# Engineering a nanobody against the ribonuclease P protein component

The target is the protein component of ribonuclease P, the enzyme that trims the 5′ leader from precursor tRNA. The site considered here consists mainly of loops, with adjoining strand and helix residues.

Target sequence: MLPAANRMRRSDEFARTFRRGTRRGTRRLVVHAATTDAGEPPRVGFVVSKAVGGAVVRNRVKRRLRAVLMHRVTDLLPGTLVVVRALPPSANATSAELERDVDGSLTSLGLRAKVVPAR

Starting nanobody: EVQLVESGGGLVQAGGSLRLFCAASGFTVSSYSMAWLRQAPGKRREWVALISSKGKLYYAKSVKDRFTISRDNAKNTVSLQMNSLKPEDTAIYFCAKVEYTPALPKISWGQGTQVTVSS

Computed backbone of the complex, before any changes:
Amino acid sequence: MLPAANRMRRSDEFARTFRRGTRRGTRRLVVHAATTDAGEPPRVGFVVSKAVGGAVVRNRVKRRLRAVLMHRVTDLLPGTLVVVRALPPSANATSAELERDVDGSLTSLGLRAKVVPAR
Amino acid sequence: EVQLVESGGGLVQAGGSLRLFCAASGFTVSSYSMAWLRQAPGKRREWVALISSKGKLYYAKSVKDRFTISRDNAKNTVSLQMNSLKPEDTAIYFCAKVEYTPALPKISWGQGTQVTVSS
Repeated sequence: MLPAANRMRRSDEFARTFRRGTRRGTRRLVVHAATTDAGEPPRVGFVVSKAVGGAVVRNRVKRRLRAVLMHRVTDLLPGTLVVVRALPPSANATSAELERDVDGSLTSLGLRAKVVPAR
Repeated sequence: EVQLVESGGGLVQAGGSLRLFCAASGFTVSSYSMAWLRQAPGKRREWVALISSKGKLYYAKSVKDRFTISRDNAKNTVSLQMNSLKPEDTAIYFCAKVEYTPALPKISWGQGTQVTVSS
């Protein structure tokens, strides 16, 4: 479960992320990112439209994406807004596929550092 | 040119304390957000603490109440006081200048200083 401080709840934050942000995506999802005020905790939001499926399917996809982001939120700088928008193919995706999609999109946005091996 | 030089790293026993220092040149630390990030071997780089240009303080959940970031404008330095150290705090610690833009932040950081916490 995402901590309350990292949950995006305000509609203006969603709107800002979509309108002013940068995006990267796969066939299953799009990650939107934008900057908020410096020093505020990173906040993450999720959008799963009715095109993805019925309520049970949408809730399952949202739960899986929330679990993926819960383990990535510590990688995000304060002042970062992220919205993950699920697309219809996400309905049939495994958790591993969704994890790869999110990680690749965050890396492409420059929001995730690569793992640095020991020297 | 912008330079950030970290110091104060070393070997310390679990439960101990250490103070890191960051000397900045080529810019004024109070004009920007300044942060400490860390990277353990085989792990992603993560933010630890941030002081905004307005002086507001932010901490990662894992270090809250144990670490304190501070700024000395006269010396143009940033410090990280680390108390109640744990083996999982072992990492290379980087001082960073953070420039927030409407899209994504620009980050400049130094070479890092090693902190090793023995069990």

All structures and binding outcomes here come from prediction, not measurement. Each candidate modifies the running best, initially the starting nanobody, and only improvements are carried forward.

## Candidate 1: Y58I and Y100A

For binding to the target, Y58I with Y100A is predicted to be harmful. Binder Y58, in CDR2, rests on target G39 and hydrogen-bonds to its backbone. Binder Y100, in CDR3, lies against target T35, A38, P78 and G79 and hydrogen-bonds to the P78 backbone. Without these tyrosines, no reliable complex emerges, though neither substitution can be blamed individually.

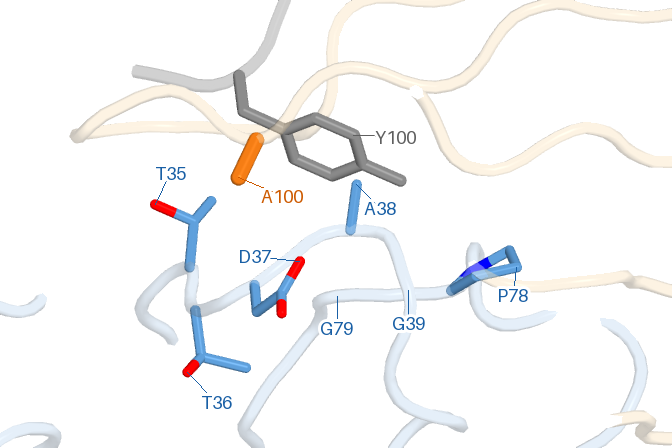
Y100A, with the old side chain gray, the new one orange and target residues, including T35, A38, P78 and G79, blue. The close-ups each come from a single predicted structure, whose polar contacts are dashed; the text goes by what most predictions agree on, which may be fewer bonds.

## Candidate 2: S33R

The binder carrying S33R is predicted to underperform the running best. The CDR1 serine only grazes target A38, and the arginine variant cannot be placed confidently. The long, charged side chain may lack room here.

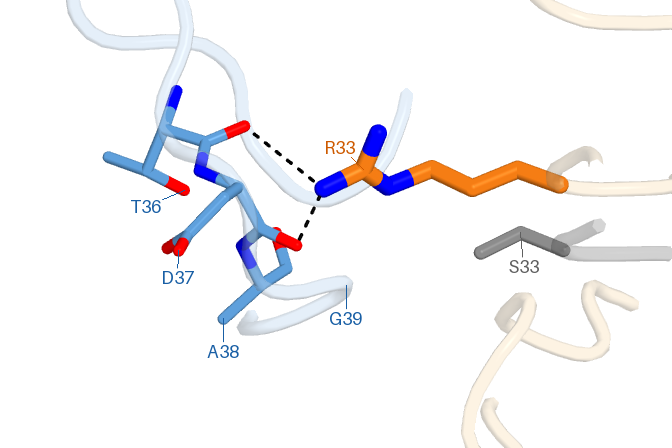
S33R beside target T36, D37, A38 and G39.

## Candidate 3: S52M

S52M in CDR2 leaves predicted binding about as it is. Methionine packs against target A38, which serine merely brushed, while binder Y100 loses its packing on target P78. The two changes may offset each other.

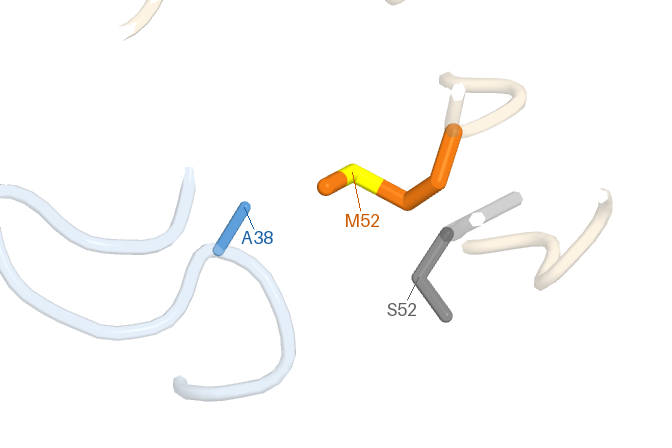
S52M beside target A38.

## Candidate 4: P102H

For binding, P102H is computed to be of little consequence. The CDR3 proline skims target R20 and T35, and histidine only adds a light touch on A34. A new hydrogen bond from binder Y58 to the target A38 backbone brings no evident advantage.

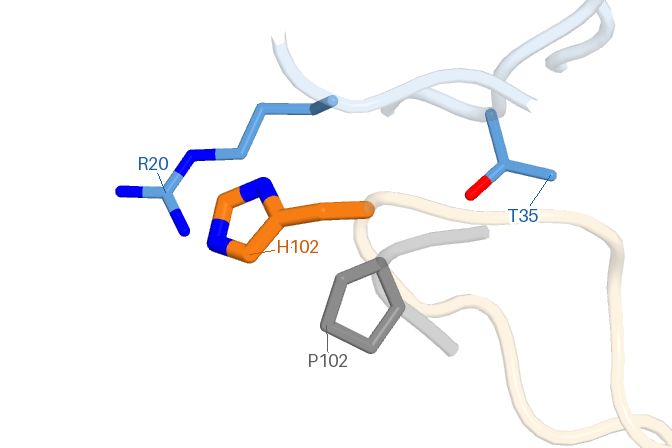
P102H near target R20 and T35.

## Candidate 5: Y100Q

With Y100Q, the nanobody is expected to bind less well than the running best. Tyrosine's contacts around target P78 give way to an uncertain binding arrangement. Glutamine can still donate hydrogen bonds, which suggests that polarity cannot replace the ring's shape and reach.

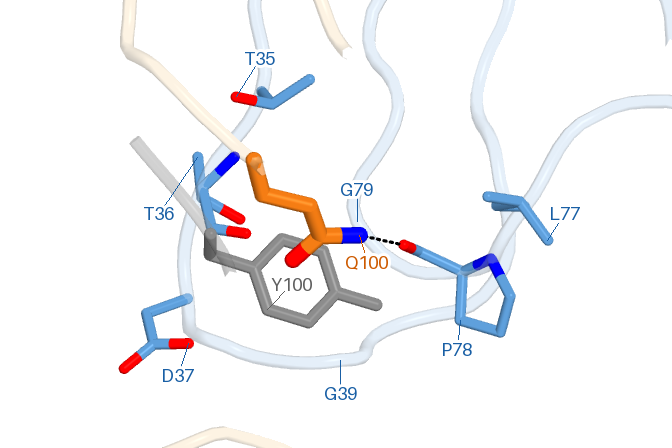
Y100Q among target T35, L77, P78 and G79.

## Candidate 6: Y100G

Y100G weakens predicted binding. Glycine removes the side chain spanning target T35, A38, P78 and G79, and no dependable pose remains. Lost packing is the likely cause, perhaps compounded by a more flexible CDR3.

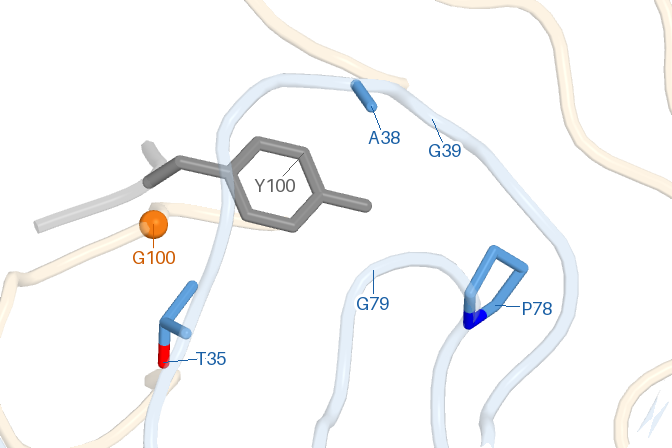
Y100G among target T35, A38, P78 and G79.

## Candidate 7: P102V

For binding, P102V is predicted to make little difference. Where proline lightly touched target R20 and T35, valine hydrogen-bonds to T35 through its backbone. An added bond does not guarantee a better design.

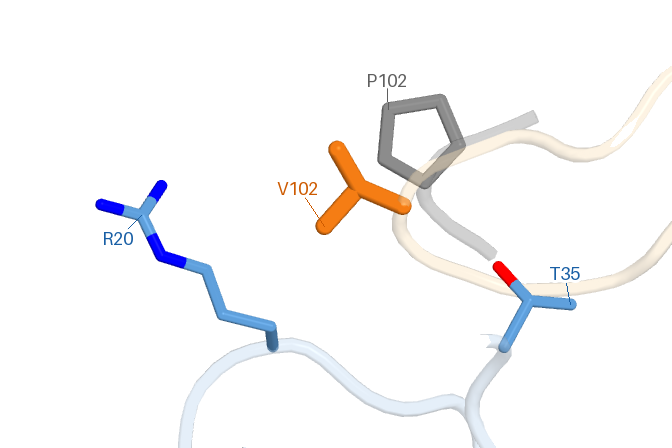
P102V near target R20 and T35.

## Candidate 8: Y58W

The binder carrying Y58W is predicted to outperform the running best. Tryptophan gives up the hydrogen bond to target G39 but packs against both G39 and P78, plausibly because its broader ring can bridge the two loops.

Nearby, binder L50 gains packing on target A38, while binder K56 meets target G39 and forms a salt bridge with E40. Binder A103 loses its backbone-to-backbone bond with target T35. Y58W is carried forward.

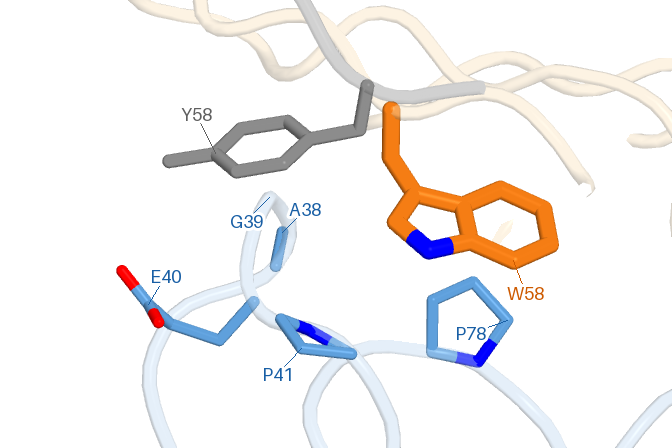
Y58W beside target G39, E40, P41 and P78.

## Candidate 9: S53R

S53R in CDR2 leaves modelled binding essentially unchanged. Neither serine nor arginine keeps steady contact with the target, which probably explains the tolerance. Elsewhere, binder R44 gains packing on target D75.

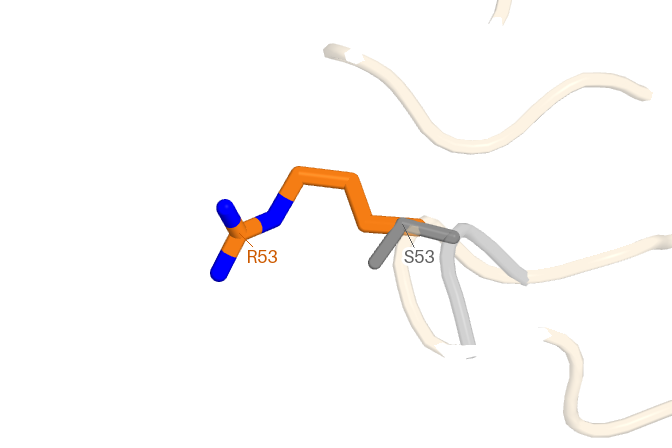
S53R, with no target residue close enough to draw.

## Candidate 10: W58S

For binding, W58S is predicted to be roughly neutral. Tryptophan's packing dwindles to light contact with target A38, G39 and P78. The binder also loses K56's salt bridge, L50's packing on target A38 and Y100's on target L77.

New hydrogen bonds may compensate: binder W47, K56 and P102 reach the backbones of target L76, G39 and T35, respectively. The running best keeps W58.

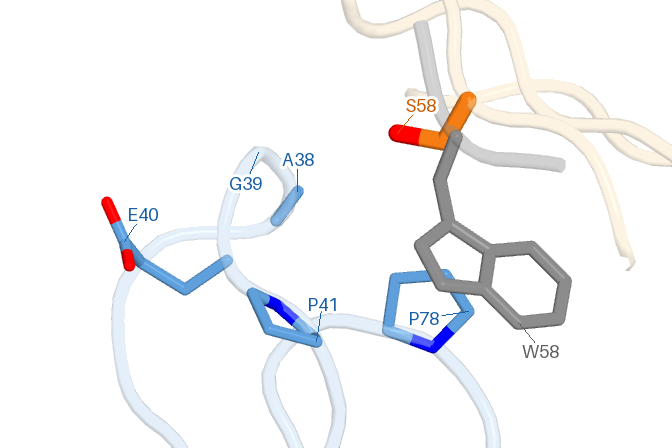
W58S beside target A38, G39 and P78.

## Candidate 11: Y100R and I107M

With Y100R and I107M, the nanobody falls far below the running best in predicted binding. Binder Y100 had packed against target T35, A38, L77, P78 and G79, whereas binder I107, also in CDR3, only grazed target L77 and G110. No convincing complex remains. A charge may suit tyrosine's largely nonpolar surroundings poorly, but the two effects cannot be separated.

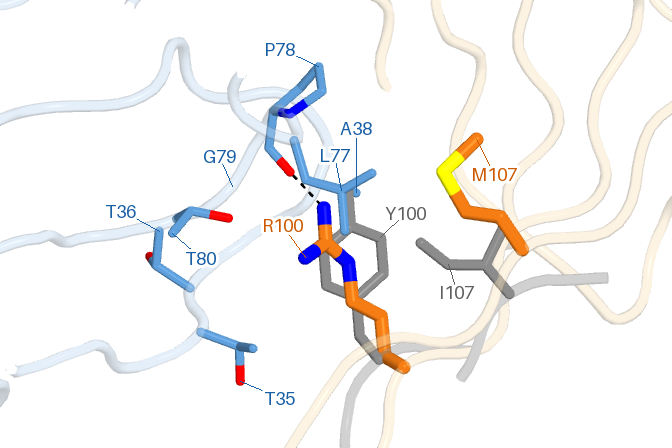
Y100R and I107M near target T35, A38, L77 and P78.

## Candidate 12: Y100A

Y100A alone greatly weakens predicted binding. Alanine's methyl group can reproduce neither tyrosine's broad packing nor its hydrogen bond to target P78, and the binder has no reliable placement. Binder W58 evidently cannot cover the loss.

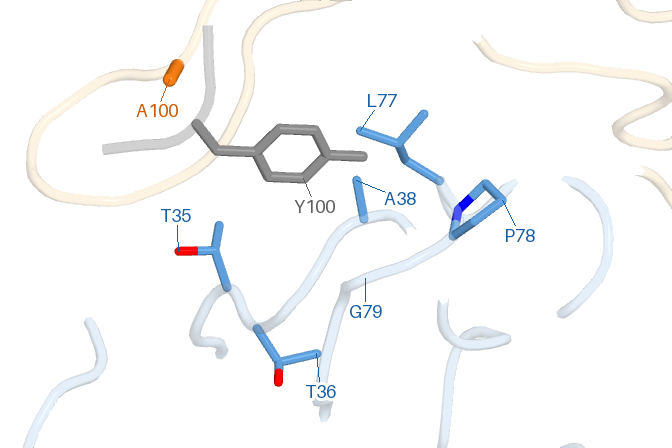
Y100A among target T35, A38, L77 and P78.

## Candidate 13: Y100I

For binding, Y100I is computed to be very harmful. The ring and hydroxyl that engaged target P78 are gone, and the pose is again uncertain. Isoleucine is bulky and nonpolar, so hydrophobicity alone appears insufficient.

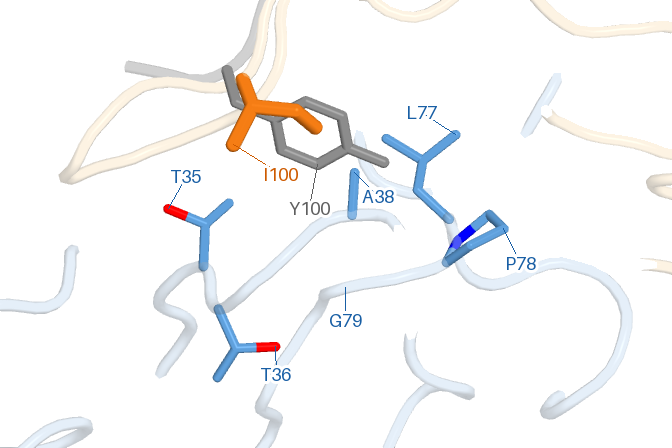
Y100I among target T35, A38, P78 and G79.

## Candidate 14: W58I and I107L

The binder carrying W58I and I107L is expected to bind better than the running best. Binder I58 keeps contact with target P78 and exchanges G39 for E40 and P41. Binder L107 packs against target L77, which isoleucine only brushed, perhaps because leucine branches farther from the backbone.

Binder W47 and P102 gain hydrogen bonds to target L76 and T35, respectively, while binder V98 and Y100 lose packing on target L77. Both substitutions are carried forward, with the credit unresolved.

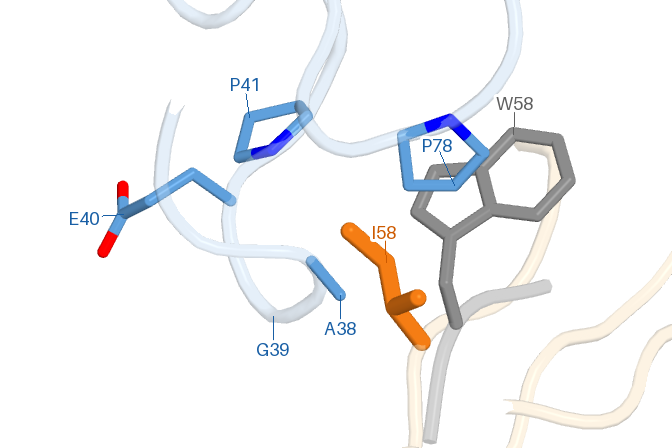
W58I beside target G39, E40, P41 and P78.

## Candidate 15: L104K

L104K in CDR3 strengthens predicted binding. Leucine packed against target T22 and L111, whereas lysine only skims target T35, L109, G110 and L111. These contacts do not explain the gain, although lysine may better suit a partly exposed position. L104K is carried forward.

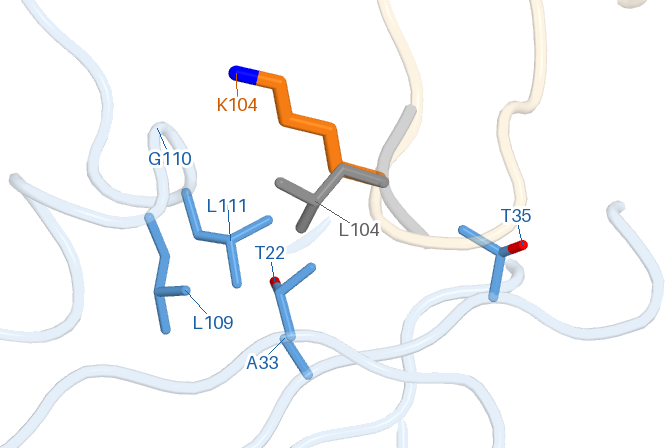
L104K near target T22, T35, L109 and L111.

## Candidate 16: I58W

For binding, I58W is predicted to be beneficial. Tryptophan retains isoleucine's packing on target E40, P41 and P78, adds G39, and hydrogen-bonds to the A38 backbone. Its wide ring and NH donor, both absent from isoleucine, plausibly suit this loop.

In the framework, binder R44 gains packing on target A113 and binder W47 bonds to the target T74 backbone. Binder L50 loses packing on target A38 and P78. W58 joins K104 and L107 in the running best.

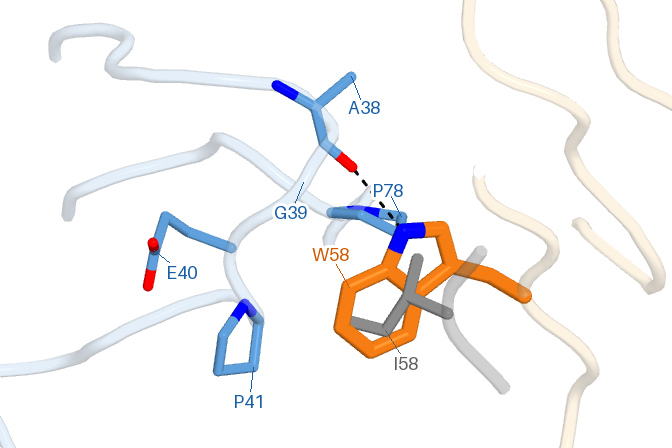
I58W beside target A38, G39, E40, P41 and P78.

## Candidate 17: P102L and L107I

With P102L and L107I, the nanobody is predicted to bind far less well than the running best. Binder L102 lacks proline's backbone bond to target T35 and only grazes R20 and T22, while binder I107 scarcely reaches target L77.

The pose shifts. Binder Q39 and G42 lose their hold on target V116, and binder P41 leaves target A118, although binder W109 gains packing on target V116. Either substitution, or both, could be responsible, and neither is kept.

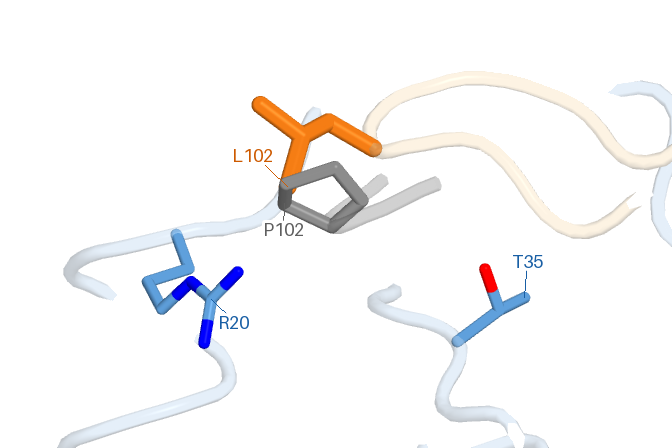
P102L near target R20 and T35.

## The final design: Y58W, L104K and I107L

Candidate 16 is the overall best, with a confidently modelled interface and far better predicted binding than the starting nanobody.

Final sequence: EVQLVESGGGLVQAGGSLRLFCAASGFTVSSYSMAWLRQAPGKRREWVALISSKGKLWYAKSVKDRFTISRDNAKNTVSLQMNSLKPEDTAIYFCAKVEYTPAKPKLSWGQGTQVTVSS

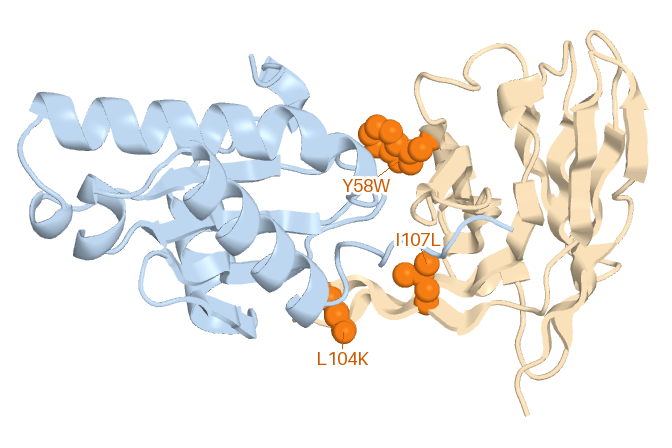
The final complex, with the target pale blue, the binder pale orange and the side chains changed by Y58W, L104K and I107L as orange spheres.

## What this target wants from a binder

The predictions favor packing around target L77 and P78, supported by hydrogen bonds to the target backbone. Tyrosine at binder position 100 is the clearest preference, supplying both a flat ring and a hydroxyl. Position 58 is more forgiving: tryptophan is favored in the final context, although serine matches it in an earlier one.

In CDR3, the predictions favor lysine over leucine at 104, where it bonds to the target L109 backbone in the final model. Leucine at 107 packs on target L77 and appears useful, though it is never tested alone. The backbones of binder T101 and P102 hold target T35. The framework also contributes, with binder W47 against target L77 and P78, and binder Q39, P41, G42 and R44 along the target's C-terminal tail.

Larger side chains tried at binder positions 52 and 53 bring no predicted gain, nor does histidine or valine at 102. The predictions disfavor replacing Y100, placing arginine at 33, and combining P102L with L107I.